The target was Kelch-like protein 17 isoform X2, from Neoptera.

Target sequence: MFVHLNGQLCDVTLRCGMDTIHAHRVVLASTSPYFHAMFNDDMVEKGQTEIGFQDIDAMALRHLVDFSYTGEIMITEENVQVLLPASSLLQISSVREACCKFLMRQLHPSNCLGIRSFAGE

Starting minibinder sequence: NFRVRFGRENLEFLIKQYKYYVEKLKRLKEEGDEDEEEEIERIEKLVEALFIVIQRLIKRFEKASQ

Here is the predicted structure of the unmutated complex.
């Protein structure tokens, strides 16, 4: 899914690996208590702020940012394993819960403990 | 595949922010303080971005309800 992110109007830059994502603080805060707490009253900050992430996948971060702008996200076999820890870190509960349900439907019961340990971080 | 959708509460948060900054912008312009010109420009950019995002989300909710 393509999301229009205009760098001229953006006020925060997210870095993850070699990837960068330009965004708006207030939009990120709308879905993410993590970002909401981080930005607090700084929704109109002088200049751009750069925030680095080392613990999550760059594609997963991009999908969650797109979710904040478009209002929907698709969970797939190809993205769920990286999307779950990213949504957990950013506290995007609806996506995290859906990832858990998606994984539970796919897995034999004997694998549940392994997934829960991974998701628990 | 699972589709997860933005909740109405997330849209309401954005609308509340839009209204707050529109009102703040109005007050800053009425005060006319030269030191606030850069903040006025930043808030104008934010209000424009919020309007665009909110309009796109409203259209998505309206389309989904049909």
């Amino acid at each position: 899914m393509f999301v229009h992110l205009n760098g001229q109007l953006c006020d925060v830059t997210l870095r993850c690996g070699m990837d960068t994502i330009h965004a708006h603080r207030v939009v990120l805060a709308s879905t993410s208590p993590y970002f909401h707490a981080m930005f607090n009253d700084d929704m109109v900050e002088k200049g751009q702020t750069e925030i680095g992430f080392q613990d999550i996948d760059a594609m997963a971060l991009r999908h969650l940012v797109d979710f904040s702008y478009t209002g929907e996200i698709m969970i797939t076999e190809e993205n769920v394993q990286v999307l779950l820890p990213a949504s957990s870190l950013l506290q995007i509960s609806s996506v995290r819960e859906a990832c858990c349900k998606f994984l539970m439907r796919q897995l034999h019961p004997s694998n549940c403990l392994g997934i829960r340990s991974f998701a628990g971080e | 595949n699972f589709r997860v959708r933005f909740g109405r509460e997330n849209l309401e948060f954005l609308i509340k922010q839009y209204k707050y900054y529109v009102e703040k912008l109005k007050r800053l312009k009425e005060e006319g303080d030269e030191d606030e010109e850069e903040e006025i420009e930043r808030i104008e950019k934010l209000v424009e971005a919020l309007f665009i995002v909110i309009q796109r989300l409203i259209k998505r909710f309206e389309k989904a309800s049909q």

All structures and binding effects described here were inferred by computation, and none was observed in an experiment.

The first design carried Arg3Ala/Arg60Leu. Both binder arginines had formed salt bridges with the target's Glu72, and Arg60 had also hydrogen-bonded to the backbone of target Thr70. Predicted affinity fell, and the starting design remained the parent sequence. Ala3 reached only the target's Met74, while Leu60 lay against its Gly71 and Glu72. Leaving that acidic side chain without either positive partner may have been the cost.

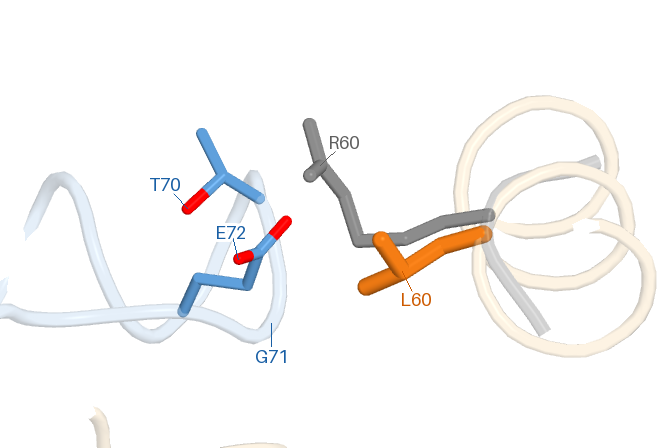
Arg60Leu beside target Thr70, Gly71 and Glu72, with the old side chain in gray, the new one in orange and target residues in blue. Dashes in these pictures mark polar contacts in a single prediction; a bond that most other predictions lack is treated as absent in the text.

Phe2Tyr/Leu57Arg came next. The binder's Phe2 had nestled among the target's Ile75, Ala98, Lys101, Phe102 and Arg105, and Leu57 had rested on target Thr70. The calculation strongly disfavored the pair. Tyr2 kept its backbone hydrogen bond to Ile75 but lost Lys101 and Arg105, and Arg57 still met Thr70. Either replacement could have placed a polar group where a nonpolar one fitted better.

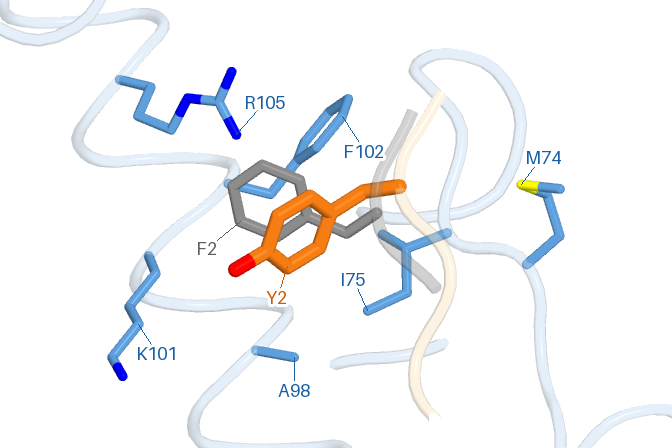
Phe2Tyr with target Ile75, Ala98, Lys101, Phe102 and Arg105.

In Glu38Asp/Arg56His, the original binder residues had only grazed the target, at Lys46 and His4 respectively. Computed binding stayed about level, so the parent sequence was kept. Asp38 made no lasting contact, and His56 touched the target's Met1 and Thr70, apparently to little effect.

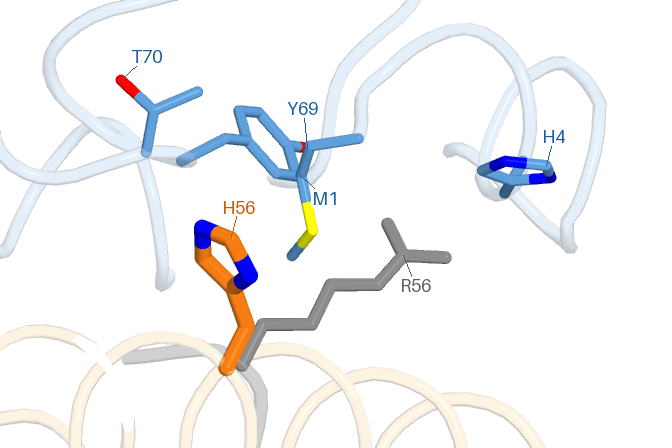
Arg56His near target Met1, His4, Tyr69 and Thr70.

Lys45Asn/Arg60Ser replaced a binder lysine that lay against the target's Leu9 and the arginine that bound its Thr70 and Glu72. This was computed to be favorable and became the parent sequence. Asn45 still met Leu9, while Ser60 only brushed Thr70. The contacts did not explain the gain, but the salt bridge from position 60 was evidently dispensable with binder Arg3 still present.

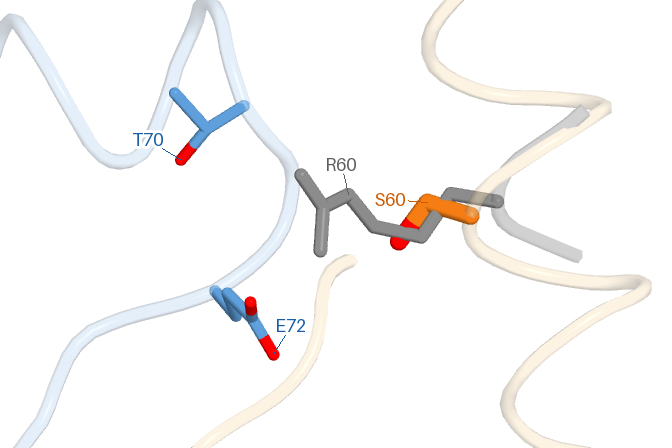
Arg60Ser beside target Thr70 and Glu72.

The next design was Arg5Tyr/Asn10Gln/Glu31Ala. The binder's Arg5 had paired with target Glu72, Asn10 had hydrogen-bonded to the backbone of target Ser30, and Glu31 had no persistent contact. Predicted affinity rose, and all three replacements were carried forward. Tyr5 leaned on Glu72, which gained a salt bridge from binder Lys63, and Ala31 stayed clear of the target. The longer Gln10 touched the target's Thr31 and hydrogen-bonded to its Ser30 and the backbone of its Ser68. That extra reach may have contributed, although no replacement was tested alone.

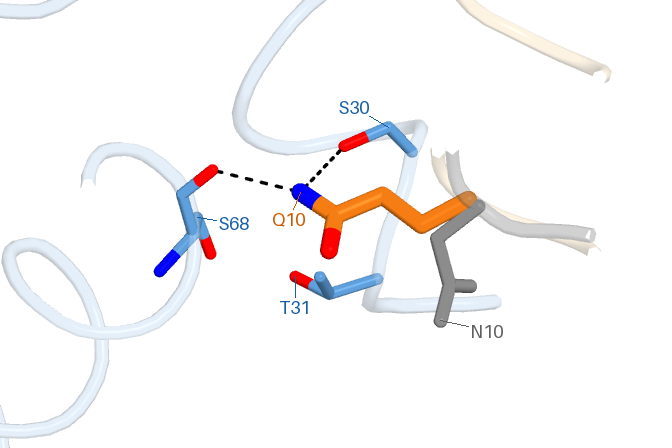
Asn10Gln with target Ser30, Thr31 and Ser68.

Leu50Ala/Leu57His altered two leucines of the binder's second helix, which had covered the target's Val26 and Thr70 respectively. Computed binding went down, and the design was dropped. Ala50 no longer reached the target, His57 shifted to target Gly71, and binder Gln10 lost its hydrogen bonds. Reduced hydrophobic contact was a plausible cause.

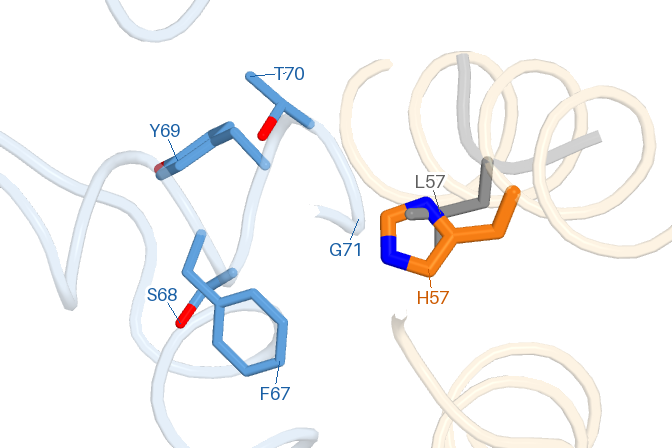
Leu57His against the target stretch from Phe67 to Gly71.

In Arg42Leu/Leu57Phe, the binder's Arg42 had hydrogen-bonded to the backbone of target Val44 and touched Lys46, while Leu57 had sat on target Thr70. The combination was expected to hurt and was not kept. Leu42 touched Val44 and Lys46 but could not supply the hydrogen bond. Phe57 spread across the target's Ser68, Thr70 and Gly71, while binder Gln10 again lost its hydrogen bonds. These losses may have outweighed the ring's broader contact.

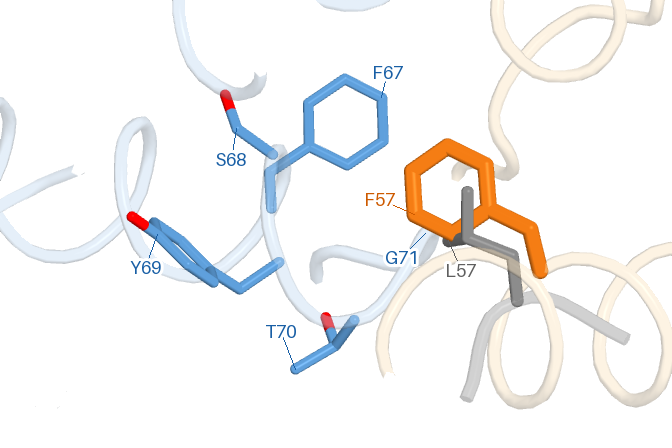
Leu57Phe with target Ser68, Thr70, Gly71 and their neighbors.

Tyr5Gln/Leu46Val changed binder residues that had touched the target's Glu72 and Val26 respectively. The calculation showed no clear preference, and the parent sequence stood. Gln5 hydrogen-bonded to Glu72 as binder Lys63 lost its salt bridge there, and Val46 met target Val44 instead of Val26. These exchanges may have roughly canceled.

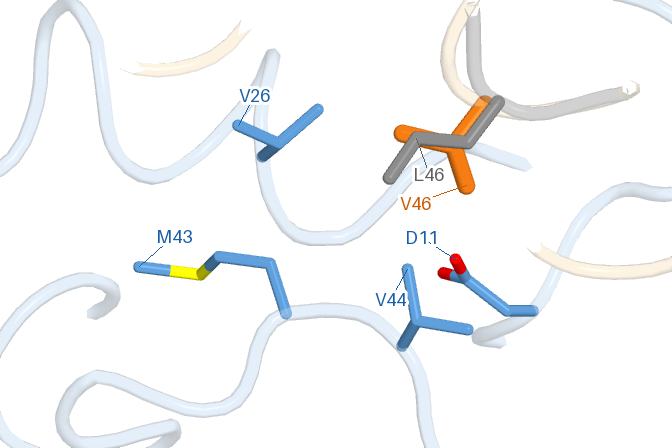
Leu46Val among target Asp11, Val26, Met43 and Val44.

Phe2Val/Phe13Tyr involved two binder rings, Phe2 in the site between target Ile75 and Arg105, and Phe13 against target Ala29, Ser30 and His36. Predicted affinity hardly moved, and neither replacement was adopted. Tyr13 kept the same partners. Val2 retained only the backbone bond to Ile75 and contact with target Phe102, suggesting that this site did not need to be filled by a ring.

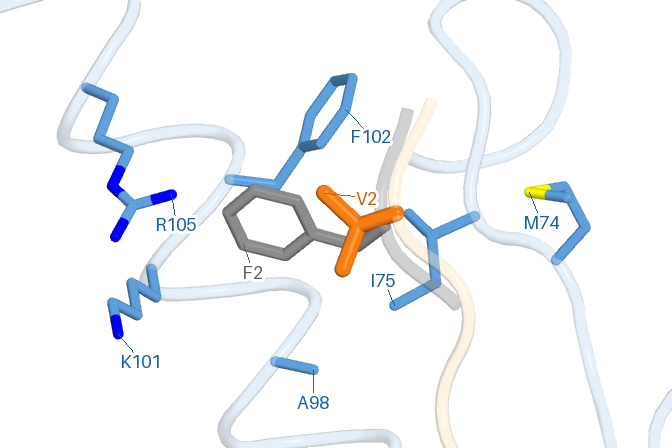
Phe2Val with target Ile75, Phe102 and the surrounding residues.

Phe6Val/Leu57Phe followed. Phe6, in the loop after the binder's strand, had touched the target's Phe67 and Gly71 and shared a backbone hydrogen bond with Gly71. Leu57 had contacted target Thr70. The calculation favored this design, making it the parent sequence. Val6 preserved the old contacts, Phe57 covered target Ser68, Thr70 and Gly71, and binder Ser60 gained a hydrogen bond to the Gly71 backbone. Binder Gln10 lost its hydrogen bonds, so those were apparently not essential. Since Phe57 had fared worse alongside Leu42, the smaller Val6 may have made room for it, or Leu42 may have masked its benefit.

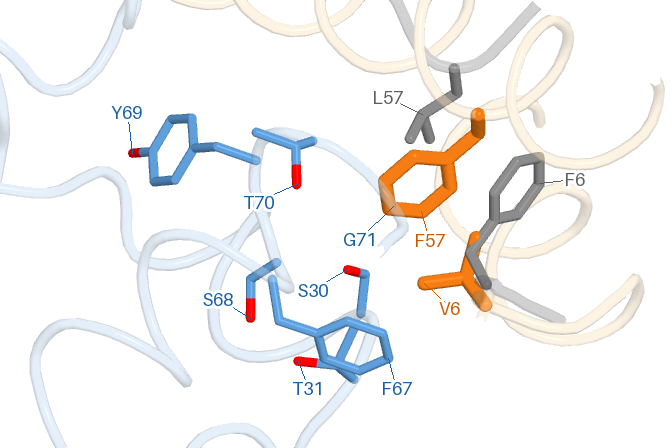
Leu57Phe and Phe6Val around target Phe67, Ser68, Thr70 and Gly71.

In Asn1Ser/Tyr18Arg, the binder's terminal Asn1 had touched target Met74 and Thr76, whereas Tyr18 had no stable partner. Computed binding was essentially unchanged, and the parent sequence was retained. Ser1 kept only Met74 and Arg18 stayed off the target, consistent with both positions being peripheral.

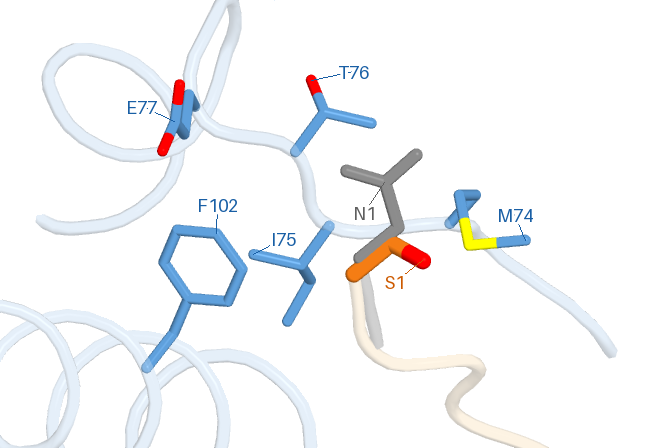
Asn1Ser near target Met74, Ile75 and Thr76.

Val6Phe/Arg42Glu/Ser60Arg restored two starting residues and reversed a charge. The binder's Val6 had met target Phe67 and Gly71, Arg42 had lain close to the similarly charged target Lys46, and Ser60 had bonded to the backbone of target Thr70 and Gly71. Predicted affinity fell sharply. Phe6 traded Phe67 for target Thr31, and Glu42 only skimmed target Val44, forming no salt bridge with Lys46. Arg60 regained target Glu72 but lost Gly71, while binder Phe57 lost target Ser68. Large side chains at 6 and 60 may have crowded Phe57.

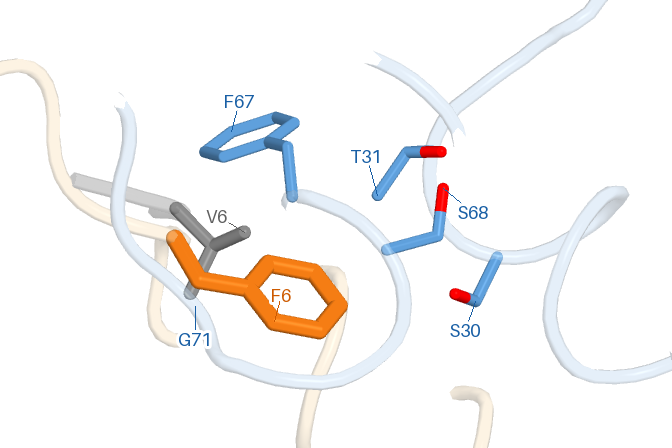
Val6Phe with target Ser30, Thr31, Phe67, Ser68 and Gly71.

With the parent sequence unchanged, Arg3Thr/Phe13Val was tried. The binder's Arg3 had paired with target Glu72 and touched Met74, and Phe13 had spanned target Val26, Ala29, Ser30 and His36. The pair was computed to be unfavorable and was discarded. Thr3 made only glancing contacts and Val13 reached just Ser30, so both were probably too short to do the work of their predecessors.

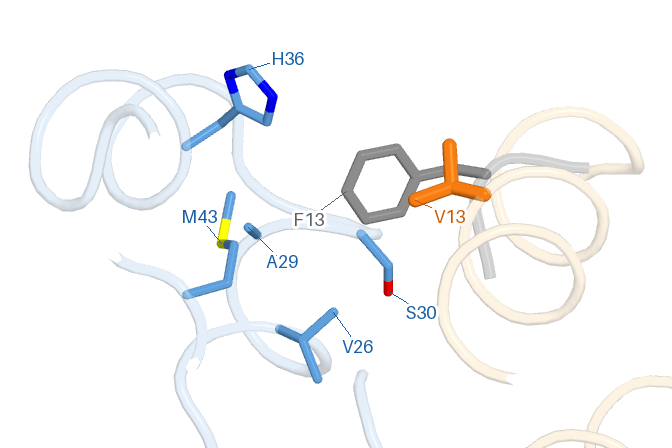
Phe13Val facing target Val26, Ala29, Ser30 and His36.

Phe2Val/Leu46Ile revisited the binder ring between target Ile75 and Arg105, together with a leucine that touched target His24 and Val44. It was expected neither to help nor to hurt, and was not adopted. Val2 again kept the Ile75 backbone bond and Phe102, while Ile46 only brushed target Asp11 and Val26. Both positions appeared tolerant of other aliphatic side chains.

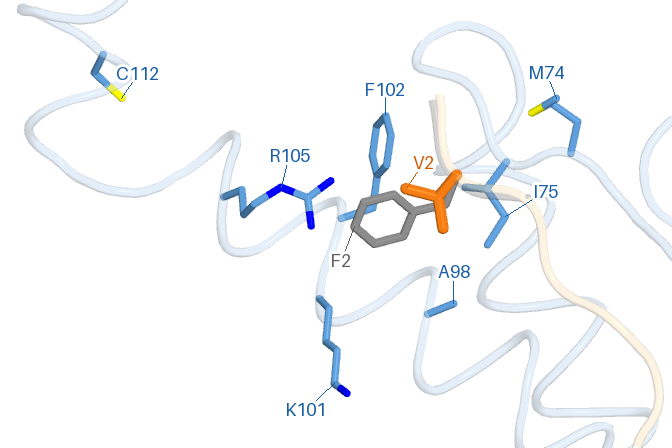
Phe2Val beside target Ile75, Ala98, Lys101, Phe102 and Arg105.

In Val6Phe/Gln17Asn, the binder's Val6 had sat against target Phe67 and Gly71, and Gln17 against target Val26. Computed binding went down steeply, and the design was set aside. Asn17 still touched Val26, but Phe6 lost Phe67, and binder Ser60 lost its hold on Gly71. Phe6 was shared by both large declines from this parent sequence, making its bulk the likelier cause.

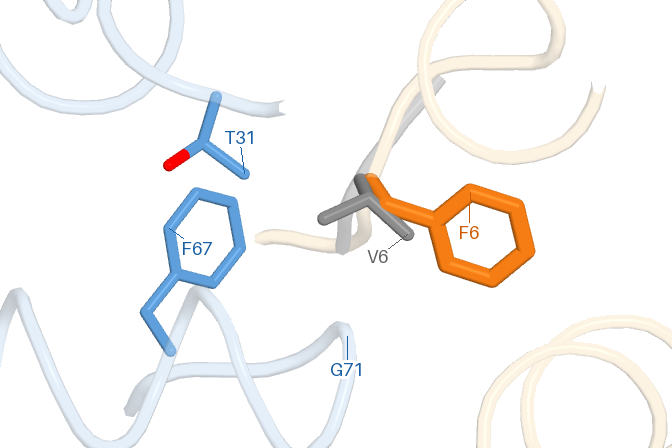
Val6Phe near target Thr31, Phe67 and Gly71.

Gln17Gly/Asn45Ala trimmed binder side chains that had touched the target's Val26 and Leu9 respectively. Predicted affinity stayed about the same, as did the parent sequence. Ala45 still met Leu9, while Gly17 had no lasting contact. Position 17 thus seemed to contribute little, adding to the suspicion on Phe6 in the preceding design.

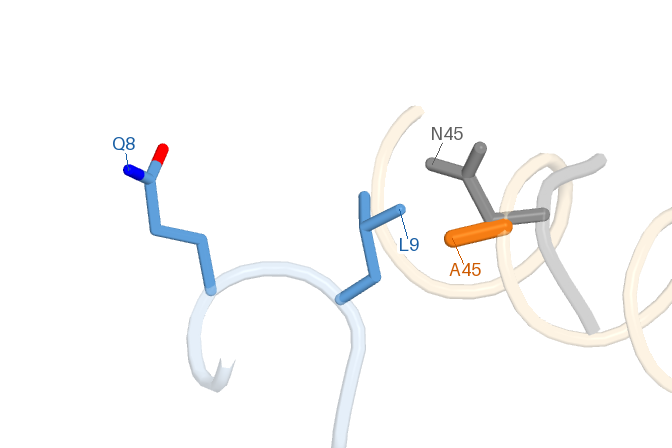
Asn45Ala beside target Gln8 and Leu9.

Arg3Gln/Val4Leu lay in the binder's strand. Arg3 had contacted target Glu72 and Met74, while Val4 had bonded backbone to backbone with target Ile73 and touched Ile75 and Ser94. The calculation was indifferent, and the parent sequence was kept. Gln3 held Met74 and hydrogen-bonded to the Ile73 backbone. Leu4 preserved the strand pairing and met target Ile73, Ser94 and Val95. These contacts may have offset the lost salt bridge.

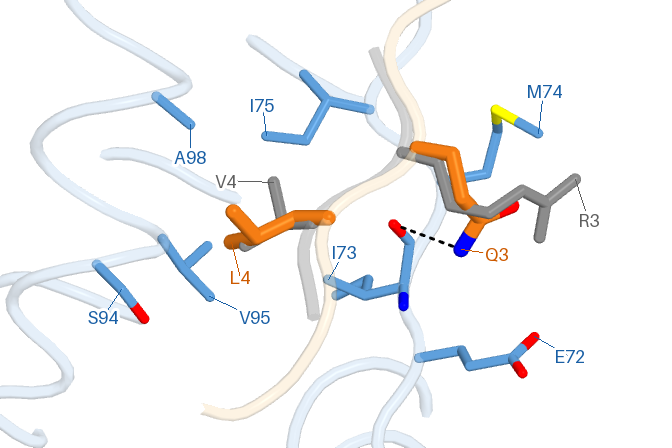
Val4Leu and Arg3Gln with target Glu72, Ile73, Met74, Ser94 and Val95.

The best design overall carried Arg5Tyr/Phe6Val/Asn10Gln/Glu31Ala/Lys45Asn/Leu57Phe/Arg60Ser. Its predicted affinity was far above that of the starting design, and its interface was modeled with confidence.

Final sequence: NFRVYVGREQLEFLIKQYKYYVEKLKRLKEAGDEDEEEEIERIENLVEALFIVIQRFIKSFEKASQ

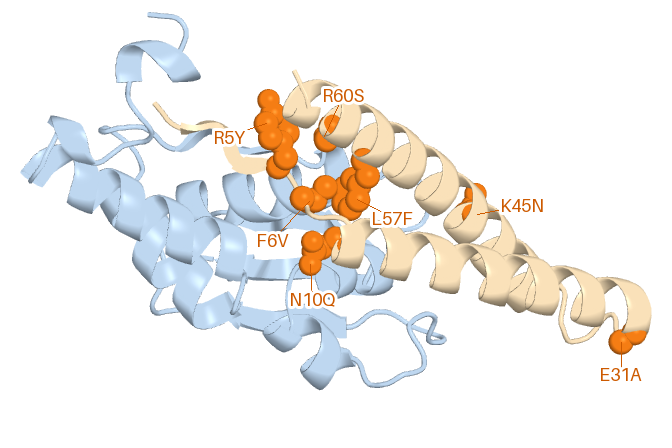
The final complex, with the target in pale blue, the binder in pale orange and side chains that differ from the start as orange spheres.

The predictions favored a binder whose strand paired with the target's Gly71, Ile73 and Ile75 through the backbone of positions 6, 4 and 2. Phenylalanine or valine served at position 2, and valine or leucine at 4. Around the target's Phe67 to Gly71, the preferred combination was a compact Val6, an aromatic Phe57 and a small Ser60 able to hydrogen-bond to the backbone. Target Glu72 was best left with a positive or polar partner, and binder position 3 did best with a long side chain, arginine or glutamine. Against the target helix bearing Val26 and Ser30, the favored designs kept an aromatic residue at binder position 13 and leucine at 50. Binder positions 1, 18, 38, 45, 46 and 56 tolerated the changes tried.

The calculations argued against phenylalanine at 6 alongside Phe57, arginine or histidine at 57, tyrosine at 2, leucine or arginine at 60, short side chains at 3, 13 or 50, and leucine or glutamate in place of Arg42. Each was tested together with other replacements, so these cautions were inferred from combinations.